# Substitutions in a minibinder against Arabidopsis GNAT10

The target is the chloroplastic GCN5-related N-acetyltransferase 10 (GNAT10) of Arabidopsis thaliana.

Target sequence: CASTESLTSLTQNNAAEIELKYLVSQHGWDVRRLNRDDEDEIRRVSLVQAEAFHIPLALFDDFFFMFFQAEVLSALLYKLKNSPPDRYACLVAEQTSETETLSSSSVVGVVDVTAQTESSVLRYFPGVEEYLYVSGLAVSKSQRRKKMASTLLKACDVLCYLWGFKLLALRAYEDDAAARNLYSNAGYSVVETDPLWTSTWIGRKRRVLMSKRFS

Starting binder sequence: DPEARELAWEALELMSEGEFEWALEILDEAIKINPENAKAYLRKGLVLALMGRHDEAVRAFERAVEVAPTDPLAKLALEIAKEALE

The predicted pose of the binder on its target:
Amino acid sequence: CASTESLTSLTQNNAAEIELKYLVSQHGWDVRRLNRDDEDEIRRVSLVQAEAFHIPLALFDDFFFMFFQAEVLSALLYKLKNSPPDRYACLVAEQTSETETLSSSSVVGVVDVTAQTESSVLRYFPGVEEYLYVSGLAVSKSQRRKKMASTLLKACDVLCYLWGFKLLALRAYEDDAAARNLYSNAGYSVVETDPLWTSTWIGRKRRVLMSKRFS
Amino acid sequence: DPEARELAWEALELMSEGEFEWALEILDEAIKINPENAKAYLRKGLVLALMGRHDEAVRAFERAVEVAPTDPLAKLALEIAKEALE
Repeated sequence: CASTESLTSLTQNNAAEIELKYLVSQHGWDVRRLNRDDEDEIRRVSLVQAEAFHIPLALFDDFFFMFFQAEVLSALLYKLKNSPPDRYACLVAEQTSETETLSSSSVVGVVDVTAQTESSVLRYFPGVEEYLYVSGLAVSKSQRRKKMASTLLKACDVLCYLWGFKLLALRAYEDDAAARNLYSNAGYSVVETDPLWTSTWIGRKRRVLMSKRFS
Repeated sequence: DPEARELAWEALELMSEGEFEWALEILDEAIKINPENAKAYLRKGLVLALMGRHDEAVRAFERAVEVAPTDPLAKLALEIAKEALE
């Protein structure tokens, strides 16, 4: 007989009526949504995010990294507070464990999924009014980084289905073959990549739009 | 000032995702709309410092201090950025 107290507690929360802990479990990785009520987890996620995009500098790096992490944390908190639960998710990866439950909060990978309606994407998909944008894929150093990243991307597929979207989109740097191979192996295809004059005009590195369609 | 608020959020989101060059473009637009936005100058300085563009970071932090002279973060960031130039 299952505990009715757990179900009752879940139905009283804004976030969940169903106990859906893991979206995907494969290759030794469990992927779930960030627990917005866990302050330590939120802080740990912001660290994973900040470390992934921080390029170490020779001098005074600790101050600017701390400043950057504070900004990353602020962005994460803002999205968690101000986004409908079916239009934004921060997905977190932790190692599947048979005996490692002692360290219950060992998030080592993250990705954001956000519902968007940007014309810079939609112009390539007649009849599509909105899509899920995948961004901020960040994985800590690990021997199994590709497997962790692919599991995070599979969880994006699950979310896309659950939320009723037909299109996933992301951007990768044109010259980043490892990222493009990762996304291609996950089922993403390159959309027409004519150089955007505004991108090259403002000095930004050239990026390709990639997408994955459903049904 | 809704347009400025929207740009400030867009810049923050881009920064948090490592899109530094794009964030700078949006921050410059935000500053154009509201030149007294100390937070935009602070973020611009931070992004420039993270990219190793220390001369430009100092100028952005100087503007942040000019706009918000009592902000201890702006003062500290400027001091540290100047030391990184040496």

All structures and binding effects described here come from computation rather than measurement.

## S16N+W22E

For S16N+W22E, the predicted outcome is a large loss of affinity. Binder S16, in helix 1, rests against target V72, whereas N16 only grazes Q49, F53 and V72. In helix 2, binder W22 lies against target R204, but E22 scarcely reaches R204 or R207. Both sites loosen, so this mutant alone cannot apportion the loss. The starting design remains the incumbent.

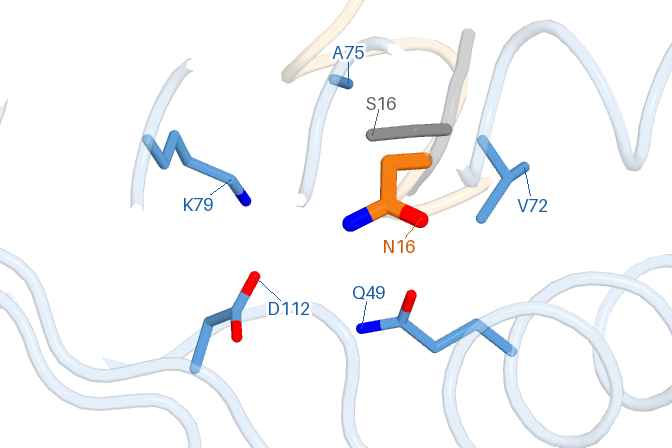
S16N near target Q49, V72 and A75, with the old side chain gray, the new one orange and target residues blue. Only one of the repeated predictions is pictured each time, with dashes for its possible hydrogen bonds; the text goes by what most predictions agree on, which may be fewer bonds.

## E17L+W22E

Relative to the incumbent, E17L+W22E leaves the modelled interaction about as strong. Binder E17, in helix 1, hydrogen bonds to target S135 but sits near the like-charged D112. L17 replaces both interactions with packing against D112, S135 and G136. Binder E22 and E25 form salt bridges with target R207 and R204, respectively. Gains and losses may cancel, and neither substitution is kept.

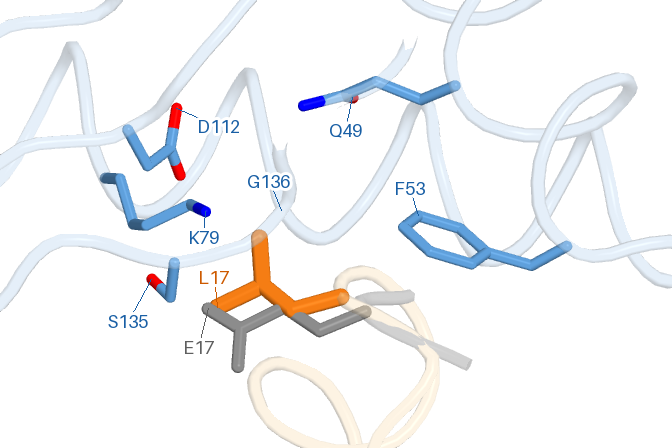
E17L beside target K79, D112, S135 and G136.

## W22E+E25A

The binder receives W22E+E25A, and predicted binding is essentially unchanged. E22 preserves the packing against target R204 and pairs with R207. Binder E25, also in helix 2, only brushes target I202, so alanine presumably has little to lose. The incumbent stays.

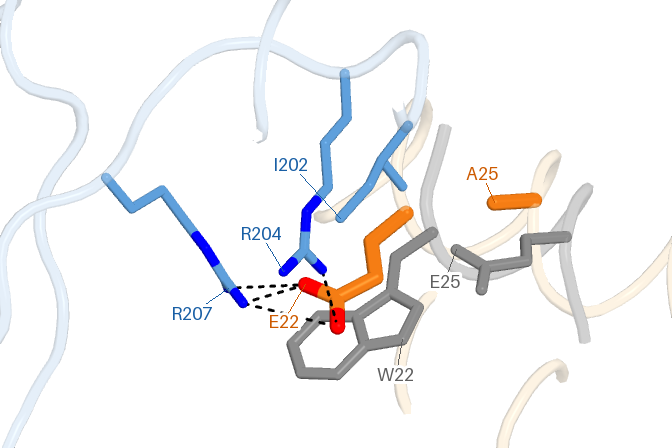
W22E+E25A with target I202, R204 and R207.

## W22L

After W22L, computed affinity is slightly higher. Leucine lies against target R204 as tryptophan does, so this contact does not explain the gain, although leucine generally suits a helix well. W22L is carried forward.

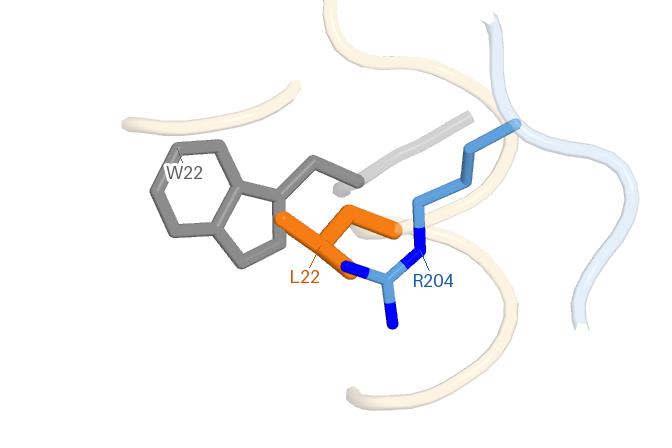
W22L next to target R204.

## M15L+L22E

M15L+L22E appears neutral for predicted binding. In helix 1, binder L15 retains the methionine's contact with target E71 and adds F68. E22 exchanges packing against target R204 for a salt bridge with R207. Other salt bridges form, but binder R53 approaches the like-charged target R204 and binder L46 loses target F64, which may offset them. The W22L design remains the incumbent.

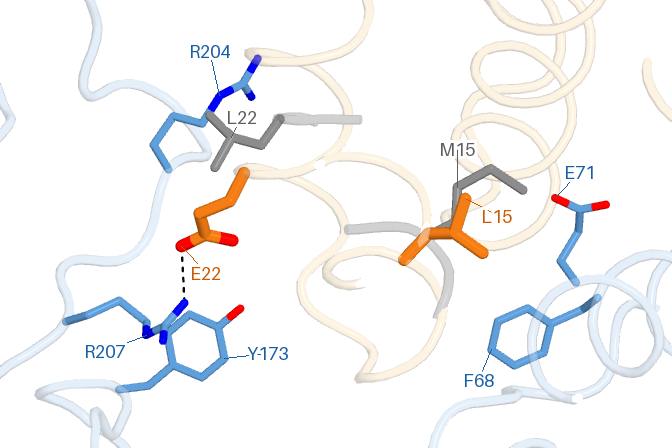
M15L+L22E with target F68, E71, R204 and R207.

## L22E+E25W

For modelled binding, L22E+E25W is of little consequence. In the incumbent, binder E25 forms a salt bridge with target R204. W25 finds no lasting partner, while E22 takes over that bridge and maintains the packing. The charge pair seems simply to move along the helix, and the mutant is set aside.

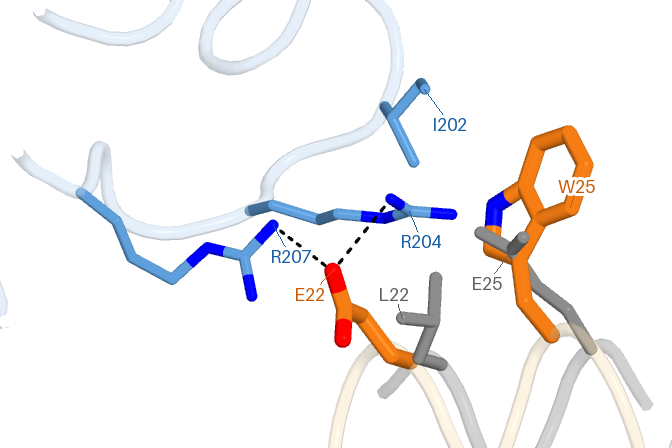
L22E+E25W near target I202, R204 and R207.

## S16M+L22E

For S16M+L22E, the prediction is a large drop in affinity. Binder M16 reaches target F53 as well as V72, and E22 pairs with target R204. However, other helix 1 contacts shift: binder W9, L12 and M15 lose target K79, S74 and E71, respectively.

Both mutants that enlarge residue 16 fare far worse, whereas E22 occurs in several neutral ones. This suggests that helix 1 needs a small residue here to seat properly. Neither substitution is retained.

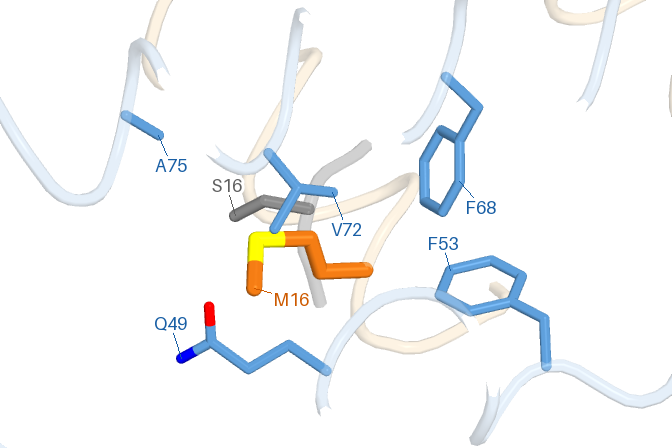
S16M among target F53, F68, V72 and A75.

## A8Y+L22E

Compared with the incumbent, A8Y+L22E weakens the predicted interaction. Neither alanine nor tyrosine at binder position 8, in helix 1, steadily touches the target. E22 rests against target R204 without a salt bridge, and binder W9 loses target A75. The bulky ring may disturb its neighbors, but the contacts give no clear cause. The incumbent stands.

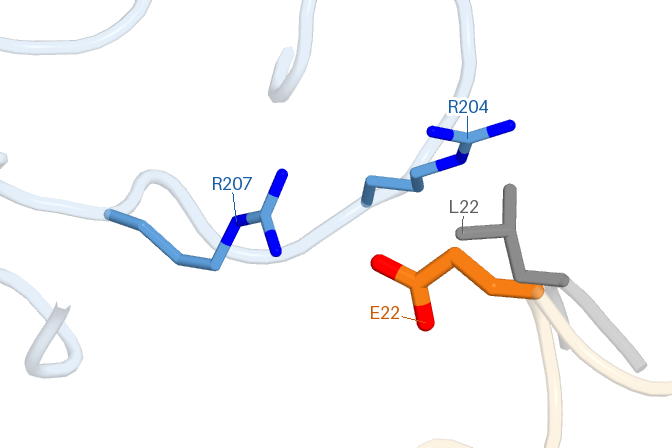
L22E beside target R204 and R207.

## A49M+L50M+L85K

The binder receives A49M+L50M+L85K, and the computed outcome is an improvement in binding. In helix 3, M49 keeps the alanine's contact with target F64 and extends to L57. M50 touches target H54 and F68, where leucine touches F64 and F68. Position 85, in helix 5, has no stable target contact before or after. Elsewhere, binder E17 gains a salt bridge with target K79, while binder E19 loses its bridge to R207.

Flexible methionines plausibly fit this largely hydrophobic surface better, although no substitution is tested alone. All three are carried forward.

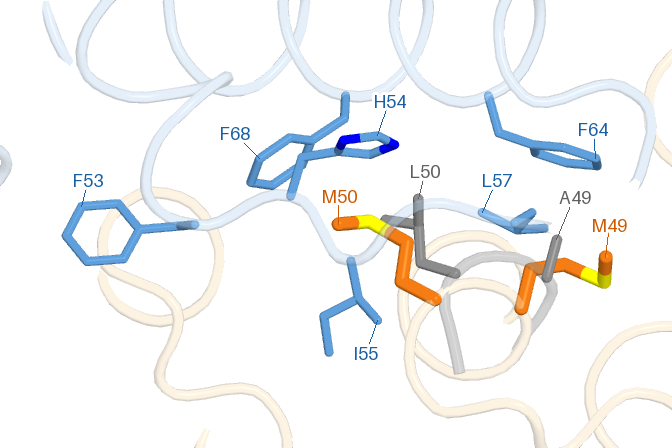
A49M+L50M against target H54, L57, F64 and F68.

## A84L

After A84L, predicted affinity is lower. Binder A84, in helix 5, touches target F60, and leucine adds A58 and F64. Farther away, binder E17 loses target K79 and G136, and binder F20 shifts from target I55 to F53. The added bulk may nudge the binder enough to outweigh the local packing. Alanine is retained.

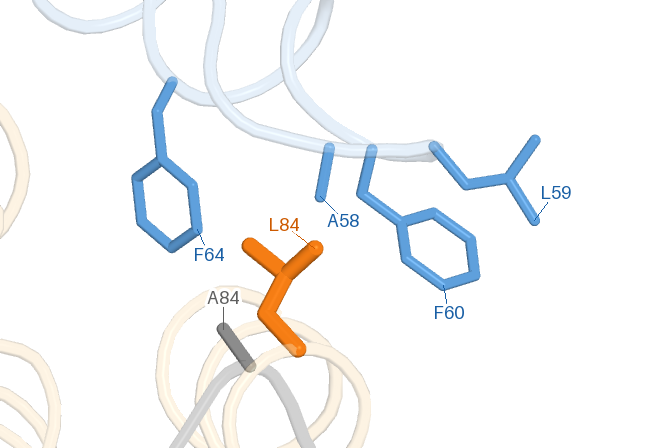
A84L with target A58, L59, F60 and F64.

## G18V

G18V amounts to a large loss for modelled binding. Binder G18, in the loop between helices 1 and 2, only skims target F53. V18 instead meets target R204 and K205, and helix 1 contacts rearrange, with binder L12 losing target S74 and A75 and binder M15 losing E71. Glycine permits backbone angles that valine disfavors, so the turn may depend on it. The incumbent is unchanged.

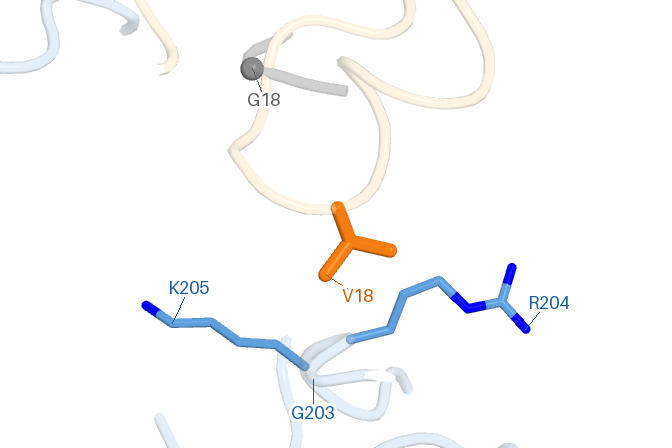
G18V near target G203, R204 and K205, with the old binder laid onto the new pose.

## E21W+L22E

For predicted binding, E21W+L22E makes little difference. Binder E21, in helix 2, lies against target R204 and hydrogen bonds to the K205 backbone. W21 gives up that bond and spreads over target Y173, W201, G203 and R204. E22 bridges to target R204 and R207 and hydrogen bonds to Y173, but sits near the acidic D194. That repulsion and the loss of binder E19's contacts with Y173 may cancel the gains. The mutant is not adopted.

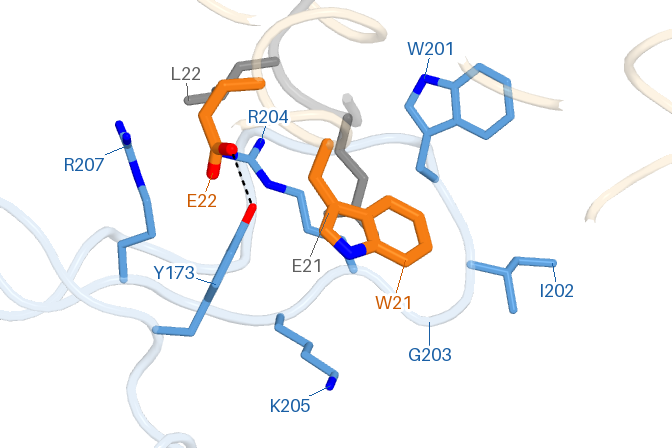
E21W+L22E among target Y173, W201, R204 and R207.

## E21W+L22E+K44Y

For E21W+L22E+K44Y, the predicted outcome is no appreciable change in affinity. Binder K44, in helix 3, has no steady target partner, whereas Y44 joins binder W21 and L24 against target W201. E22 again pairs with target R204 and R207. Meanwhile, binder F20 loses target I55 and binder L46 loses F64, so packing around W201 may come at a cost elsewhere. The incumbent stays.

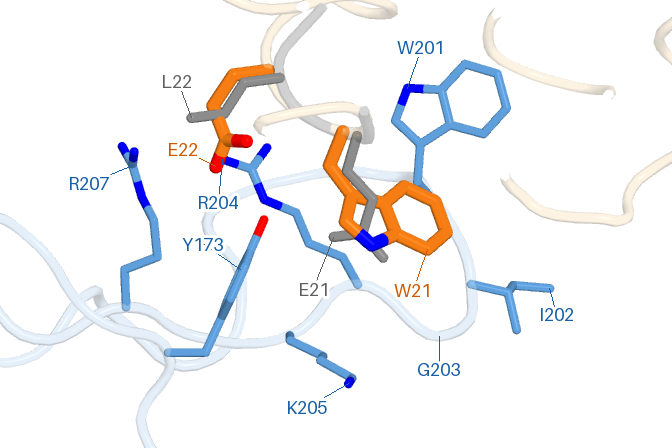
The E21W+L22E part of the mutant, with target W201, G203, R204 and R207.

## E21W+L22E+I26K

Relative to the incumbent, E21W+L22E+I26K makes the computed interaction stronger. Binder W21 lies against target G203 and R204. E22 forms salt bridges with target R204 and R207 and a hydrogen bond with Y173, and binder E19 regains its bridge to R207.

Only I26K separates this mutant from the neutral E21W+L22E, yet position 26, in helix 2, has no steady target contact as either residue. Its effect is presumably indirect: here E22 avoids target D194, and binder F20 keeps target I55. All three substitutions are kept.

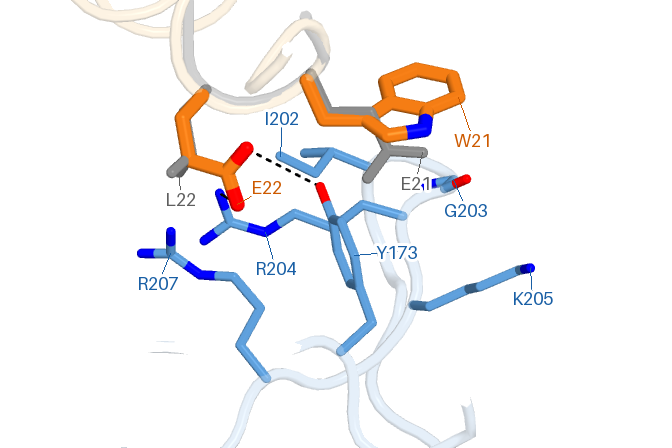
The E21W+L22E part of the mutant, with target Y173, G203, R204 and R207.

## E21W+W22E+I26K+A49M+L50M+L85K

The best design overall carries these six substitutions and is predicted to bind far better than the start, with a confidently modelled interface.

Final binder sequence: DPEARELAWEALELMSEGEFWEALEKLDEAIKINPENAKAYLRKGLVLMMMGRHDEAVRAFERAVEVAPTDPLAKLALEIAKEAKE

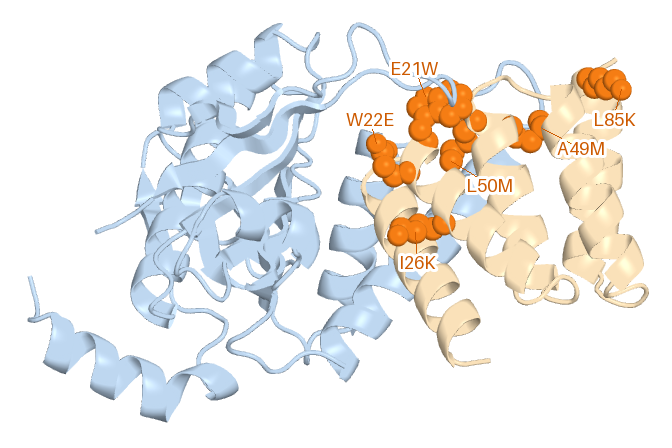
The final complex, with the target pale blue, the binder pale orange and side chains that differ from the start as orange spheres.

The predictions favor a binder that covers target F60, F63, F64, F67 and F68 with hydrophobic side chains, here chiefly binder F20, L46, L73 and I80, with methionines at 49 and 50 reaching target L57 and H54. Binder W9, L12 and M15 lie along the target helix spanning E71 to K79, supported by salt bridges from binder R43 to E71 and from binder E17 to K79. Acidic residues at binder 19, 22 and 25 complement target R204 and R207, although E22 accompanies a predicted gain only together with W21 and K26.

The predictions also favor keeping binder S16, G18 and A84 small, and possibly A8. Added bulk at these positions is best avoided, since even when it creates local contacts, it coincides with losses elsewhere in the interface.